The starting design was a 94-residue minibinder that laid two helices and their connecting loop across the strands and neighbouring loops of its target, a surface-adhesin protein E-like domain-containing protein from Brevundimonas.

Target sequence: MLTSILTALALGLMPVADQDPPISTAPVTDWHPFSRNATTAYLADAGQIVTTEGGTRVRMARVPLTGSDFSHEIDTYAFRCGSREIRFIATDTYDGTGALTDRYEETIEEWDTVNEGTNYGFLYEVVCNEKRSTQGSYPTVTAFIGQTR

Starting binder: MLTLEERFEVLLAAALGAIGHLLERARNAVRADDPELVIMLGKRVGRQLAAGQRHPLLRDYFTDEVVGRFRAEVDAIVAANLAKTGTKVDPWAN

This is the structural model for those sequences.
């Protein structure tokens, strides 16, 4: 029983190559800005895109650009990527301190067409075609807000 | 076990809660200069109203007068969006 720890490491061979994927849905988020207008920035959480039989889910943040606090909203949407359809699932509302204060969950499951050239069309590209900006992503929405304030 | 009246009140509270939340989000979408969200939320209000009109326990509450009041709230939001963004949206089309 003296199989040395070194022998076990040698059989493990690739401790450097054995990076576990984030399969545990750990709270590792990765917020990518993908659209904005004069008053609002839109970010998608590329770290938590999840595909199930019910579609591909993503969280999208709407962040006021004209504010001075941490208020924002985070929507959850599902996409049917093959048919270009979107369904609204829920909204979480955050107050000026960045604390979650309310959650609304949609009670009717209905799908809408995703039109090209819209904010939700841009979100579709992030989710369904893995489009990413190579400029800046953020571990959290509040990290984005803190940098832009 | 819920009585018929209790079931009606639970279902009605859920439907009105959903409509109220969608209207609030639509008003916020106008402030966010997001006409795409305005039309999506307006359509969802319409779908909630139609569901209420077809529901056996709720249909007597969702009269044309009640539905008309909610549609008027959406129309006001659409008008505010047009005034702010210059974008005309029609959530009742389709």
């Amino acid at each position: 029983m003296l199989t040395s720890i070194l022998t076990a490491l040698a059989l493990g061979l690739m401790p450097v190559a054995d990076q576990d994927p984030p399969i545990s849905t750990a709270p590792v988020t990765d917020w990518h800005p993908f659209s904005r207008n004069a008053t609002t920035a839109y970010l998608a959480d590329a770290g938590q895109i999840v595909t199930t039989e019910g579609g591909t889910r993503v969280r999208m943040a709407r962040v006021p650009l004209t504010g001075s606090d941490f208020s924002h909203e985070i929507d959850t949407y599902a996409f049917r990527c093959g048919s270009r359809e979107i369904r609204f699932i829920a909204t979480d509302t955050y107050d000026g301190t960045g604390a979650l204060t309310d959650r609304y969950e949609e009670t009717i499951e209905e799908w809408d067409t995703v039109n090209e050239g819209t904010n939700y069309g841009f979100l579709y590209e992030v989710v369904c075609n893995e489009k990413r900006s190579t400029q800046g992503s953020y571990p959290t929405v509040t990290a984005f807000i803190g940098q832009t304030r | 076990m819920l009585t018929l009246e209790e079931r009606f009140e639970v279902l009605l509270a859920a439907a009105l809660g959903a409509i109220g939340h969608l209207l609030e989000r639509a008003r916020n979408a106008v402030r966010a200069d997001d006409p795409e969200l305005v039309i999506m939320l307006g359509k969802r209000v319409g779908r909630q109203l139609a569901a209420g009109q077809r529901h056996p326990l709720l249909r007597d509450y969702f009269t044309d007068e009640v539905v008309g009041r909610f549609r008027a709230e959406v129309d006001a939001i659409v008008a505010a969006n047009l005034a702010k963004t210059g974008t005309k949206v029609d959530p009742w089309a389709n």

Every structure and change in binding described here was predicted, not measured.

On the binder's first helix, A18 and H21 rested against target Y104, and R25 formed a salt bridge with target D75. Binder residues 32 to 34 hydrogen-bonded to target N37, T39, T40 and Y42. On the second helix, M40 lay against target Y77 and Y120, while R44 and R47 faced the target's acidic E110 and D112. Each round of replacements was made on the best design so far, the baseline, and compared with it.

The first round, E36D, was predicted to improve binding and became the baseline. The shorter acid kept its contacts with target T118 and Y120 and its hydrogen bond to the N119 backbone, but no longer packed against N119. Binder R44 also lost a hydrogen bond to the target's E110 backbone. These contacts did not explain the gain.

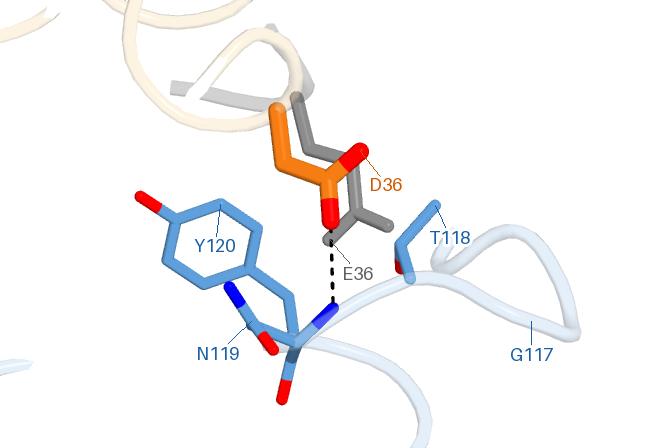
E36D beside target T118, N119 and Y120, with the old side chain in gray, the new one in orange and target residues in blue. Throughout, dashed lines are the polar contacts of just the one model drawn; a bond that most other predictions lack is treated as absent in the text.

Round two paired A18S with Q48F and was expected to reduce affinity sharply. A18 had touched target Y104, and Q48 had hydrogen-bonded to target E106 and T107. The variant could not be placed reliably on the target. Either a hydroxyl against an aromatic ring or the loss of glutamine's hydrogen bonds could have been responsible.

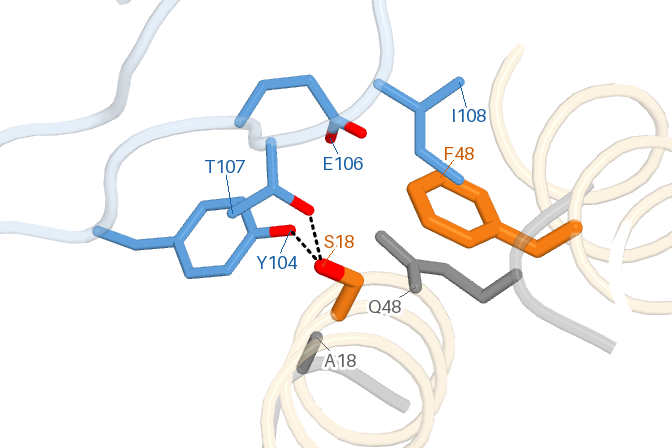
A18S and Q48F with target Y104, E106, T107 and I108.

M40W, in round three, was predicted to destabilize the complex severely. Methionine had fitted against target Y77 and Y120, and with tryptophan no dependable binding arrangement emerged. Its rigid double ring may have been too bulky for that space.

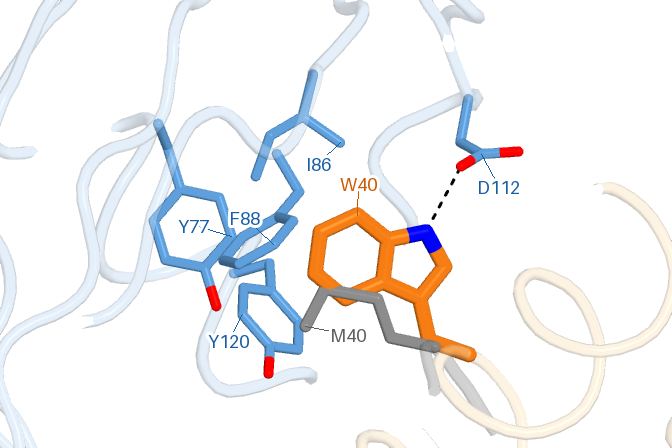
M40W among target Y77, I86, F88 and Y120.

Round four tried R44Q, and predicted binding was greatly improved. Arginine's salt bridge with target D112 gave way to a hydrogen bond and packing with target E106, and binder M40 gained contact with target I86. An uncharged side chain may have let the helix settle better, despite the acids nearby. Q44 was carried forward.

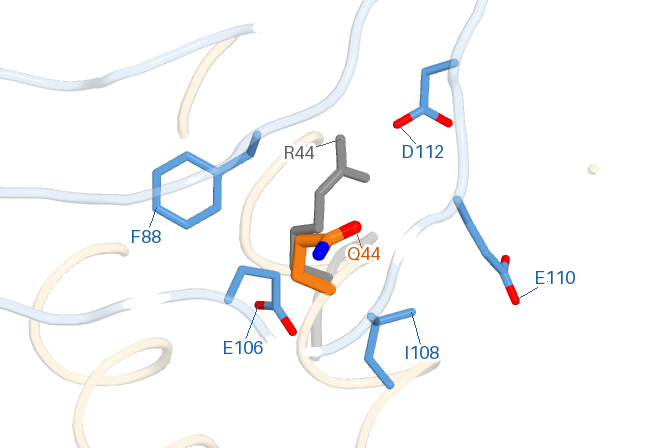
R44Q with target F88, E106, E110 and D112.

In round five, A32V was predicted to impair binding badly. Alanine's backbone had hydrogen-bonded to target N37 and T39, and the valine variant's position on the target was uncertain. Branching close to the backbone may have disturbed the end of the helix in this baseline.

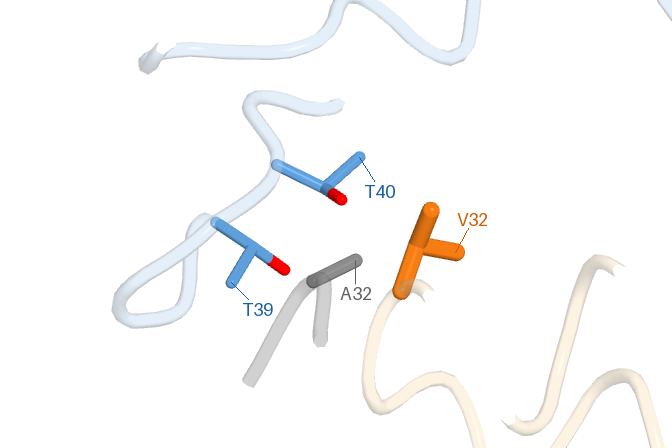
A32V next to target T39 and T40.

Round six, L22I, was expected to reduce affinity by a wide margin. Leucine had leaned on target Y104. Isoleucine merely moves a branch point, and without a trustworthy model of the complex, the reason for so large a loss stayed unclear.

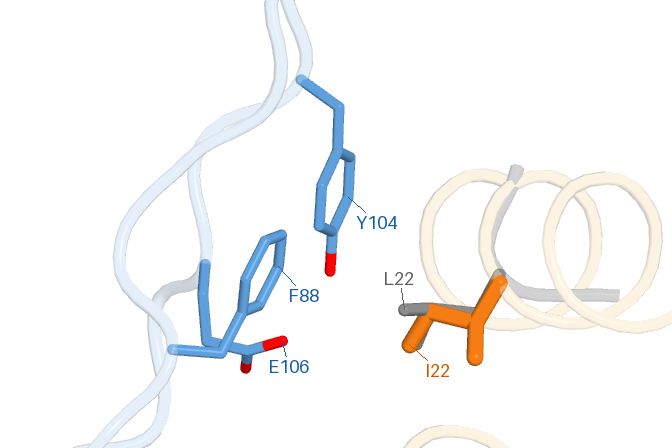
L22I near target F88, Y104 and E106.

With L22H in round seven, predicted binding was strongly reduced. Histidine kept the contact with target Y104, reached F88 and hydrogen-bonded to Y104 and E106, while binder Q48 lost its hydrogen bond to target T107. The added contacts looked favourable, so one possible reading is that H22 and Q48 interfered with each other around target E106.

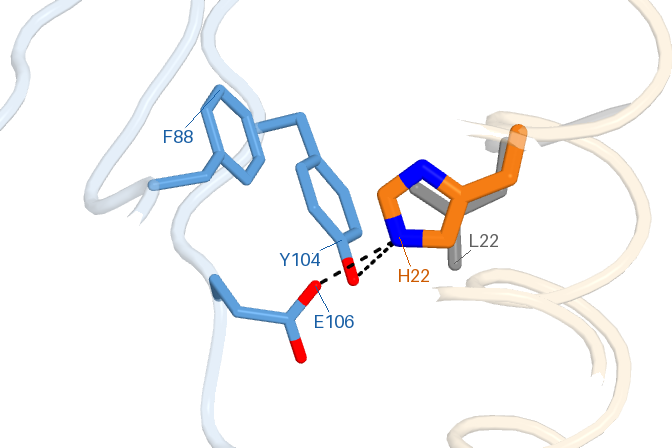
L22H near target F88, Y104 and E106.

Round eight combined L41R and Q48H, which together were predicted to stabilize the complex substantially. L41 had made no consistent target contact, whereas arginine lay against target F88 and formed a salt bridge with D75, albeit near the positive R62. Binder R25 gave up its own bonds to target D75 and T91, along with its closeness to R62. H48 kept glutamine's links to target E106 and I108, adding packing against E106 but losing the bond to T107. Both replacements entered the baseline, and neither could be credited alone.

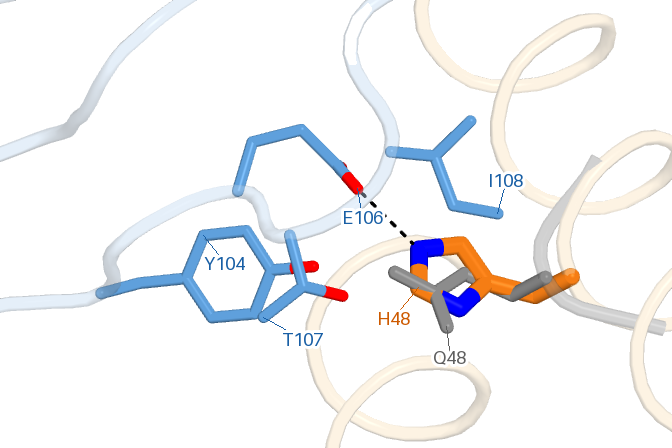
Q48H with target Y104, E106, T107 and I108.

D33P, in round nine, was predicted to impair binding heavily. Aspartate's hydrogen bonds to target N37 and T39 were exchanged for simple contact with T39. Binder A32 also lost backbone bonds to target N37 and T40, and binder D34 stopped packing against target Y42. Proline lacks a backbone NH and restricts the chain's shape, which probably distorted this loop.

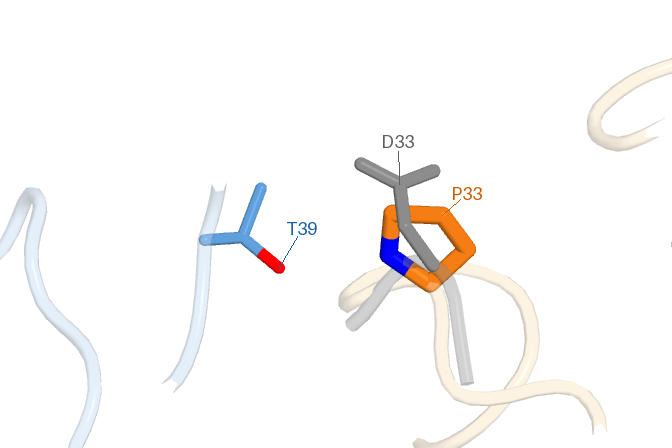
D33P beside target T39, with the old binder laid onto the new pose.

Round ten returned to L22I, and on this baseline predicted binding was essentially unchanged. Isoleucine touched target Y104 as leucine had. Binder R25 switched its salt bridge from target E73 to D102 and binder N28 picked up E73, while binder A32 and D36 lost hydrogen bonds to target T39 and N119, respectively. Gains and losses may have cancelled, and the baseline stayed.

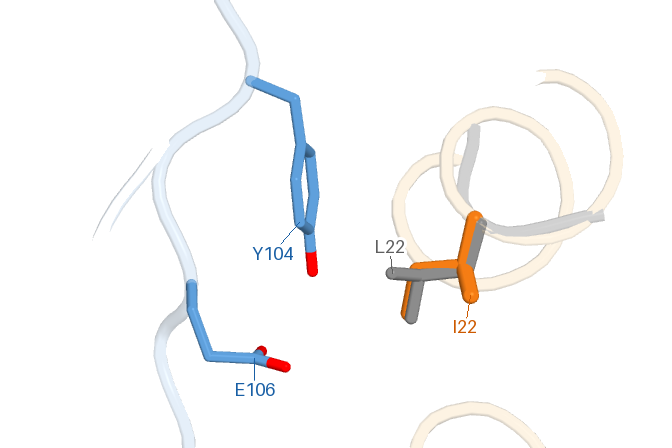
L22I with target Y104 and E106, the old binder overlaid on the new pose.

A32E, in round eleven, was expected to leave affinity about the same and was not kept. The backbone bonds to target N37, T39 and T40 survived. Glutamate added a salt bridge with target R62 but also approached target E73, so repulsion may have offset the attraction.

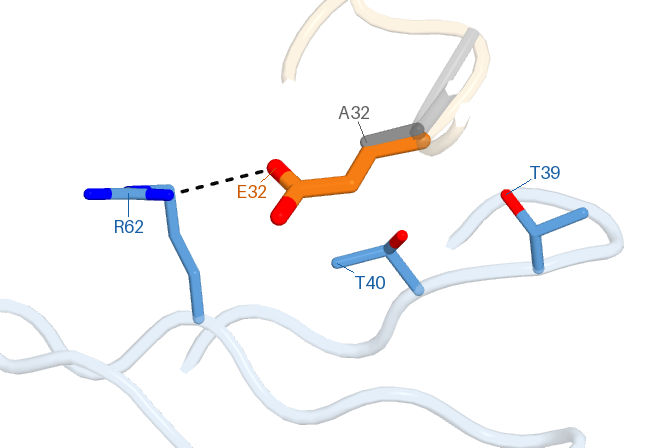
A32E with target T39, T40 and R62.

Round twelve retried A32V, this time with little change in predicted binding. Valine kept the backbone bond to target T39 but not those to N37 and T40, and the adjoining binder loop lost contacts with target T39 and Y42. Perhaps in compensation, binder K43 paired with target D112 and binder Q44 bonded to target E106. Alanine remained in the baseline.

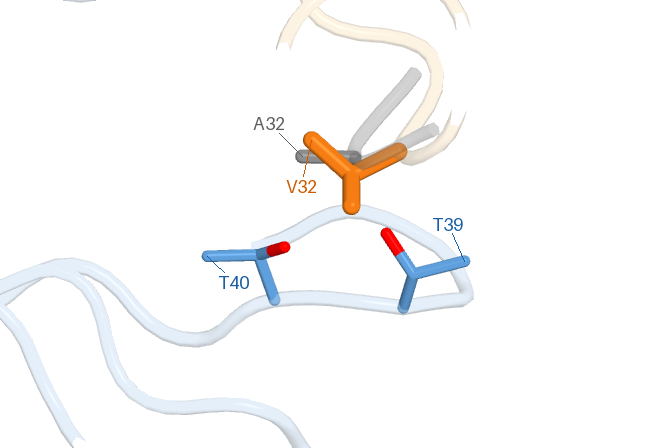
A32V alongside target T39 and T40.

In round thirteen, D34I with D36H was predicted to destabilize the complex greatly. The aspartates had hydrogen-bonded to target Y42 and the N119 backbone, respectively, and the variant found no convincing placement. Small acids may suit this corner near target R62, though the effects of the two replacements could not be separated.

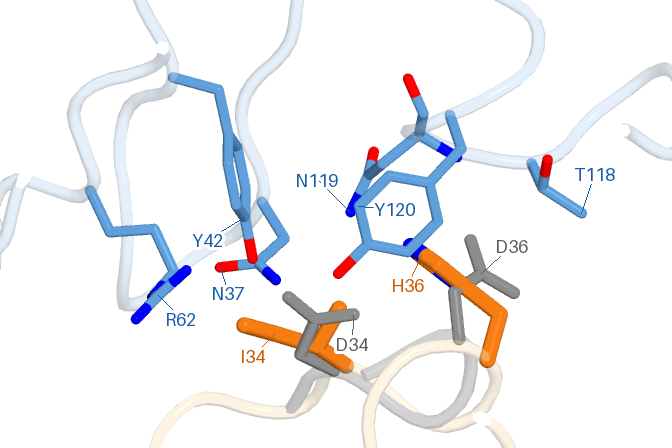
D34I and D36H with target Y42, R62, N119 and Y120, the variant laid onto the earlier design's pose.

Round fourteen brought M40Y and Q44F, and predicted binding held roughly steady. Tyrosine kept methionine's contacts with target Y77, I86 and Y120, added F88 and D112, and hydrogen-bonded to the F88 backbone. Phenylalanine extended glutamine's contact with target F88 to E106 and I108. However, binder R47 lost its salt bridge with target E110, and binder R25 came near the like-charged target R62. The broader packing brought no net benefit, and the pair was set aside.

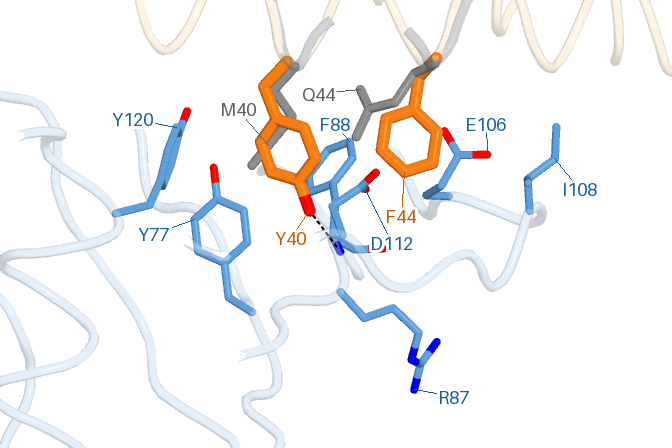
M40Y and Q44F among target Y77, F88, E106, I108 and Y120.

Round fifteen revisited L22H, which was now expected to enhance affinity and was kept. As before, histidine packed against target F88 and Y104 and hydrogen-bonded to Y104 and E106. Binder H21 and R41 gained contacts with target T91, and binder K43 paired with target D112, although hydrogen bonds to target T39 and T40 and binder Q44's contact with F88 were lost. Only L41R and Q48H distinguished this baseline from that of round seven, so one or both apparently turned a costly replacement into a useful one.

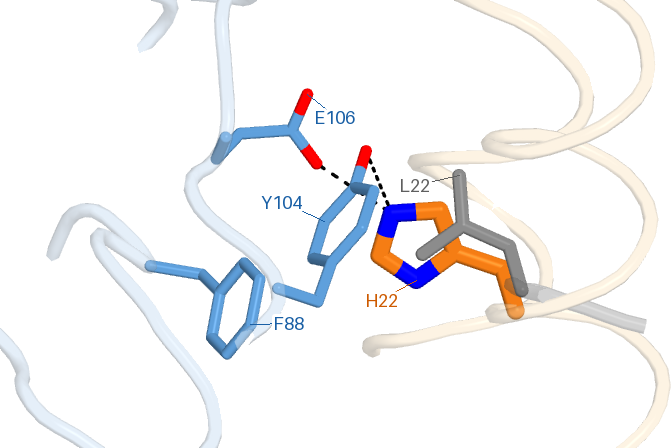
L22H with target F88, Y104 and E106.

The best design overall carried L22H, E36D, L41R, R44Q and Q48H, and its predicted binding was far better than that of the start, with a confidently modelled interface.

Final binder: MLTLEERFEVLLAAALGAIGHHLERARNAVRADDPDLVIMRGKQVGRHLAAGQRHPLLRDYFTDEVVGRFRAEVDAIVAANLAKTGTKVDPWAN

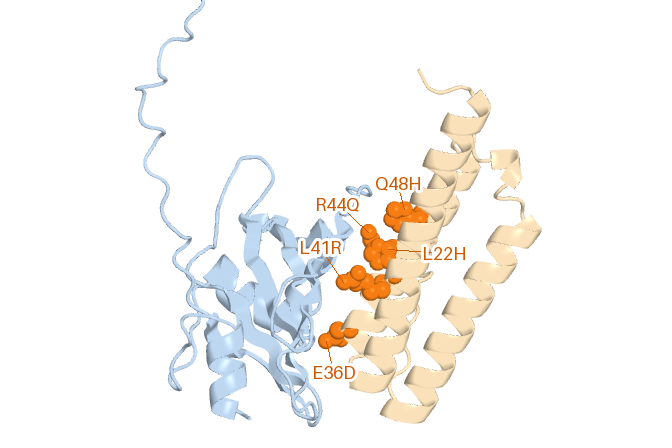
The whole final complex, with the target in pale blue, the binder in pale orange and side chains that differ from the start as orange spheres.

The predictions favoured a binder that covers the target's aromatic residues while bonding to the acids beside them. Around target F88, Y104 and E106, that meant binder A18 and H21 for packing, glutamine rather than arginine at 44, and histidine at 22, provided it came with H48 and with R41 reaching target D75. Flexible methionine at binder position 40 suited target Y77, I86 and Y120, with tyrosine tolerated alongside F44. Positive side chains at binder 43 and 47 met target D112 and E110. Around the binder's turn, the preferred arrangement was a backbone free to hydrogen-bond at 32 and 33, with aspartates at 34 and 36.

The predictions argued against tryptophan at 40, proline at 33, and the pairs A18S with Q48F and D34I with D36H. Side chains branched next to the backbone at 22 and 32 were neutral at best, and very costly on an earlier baseline.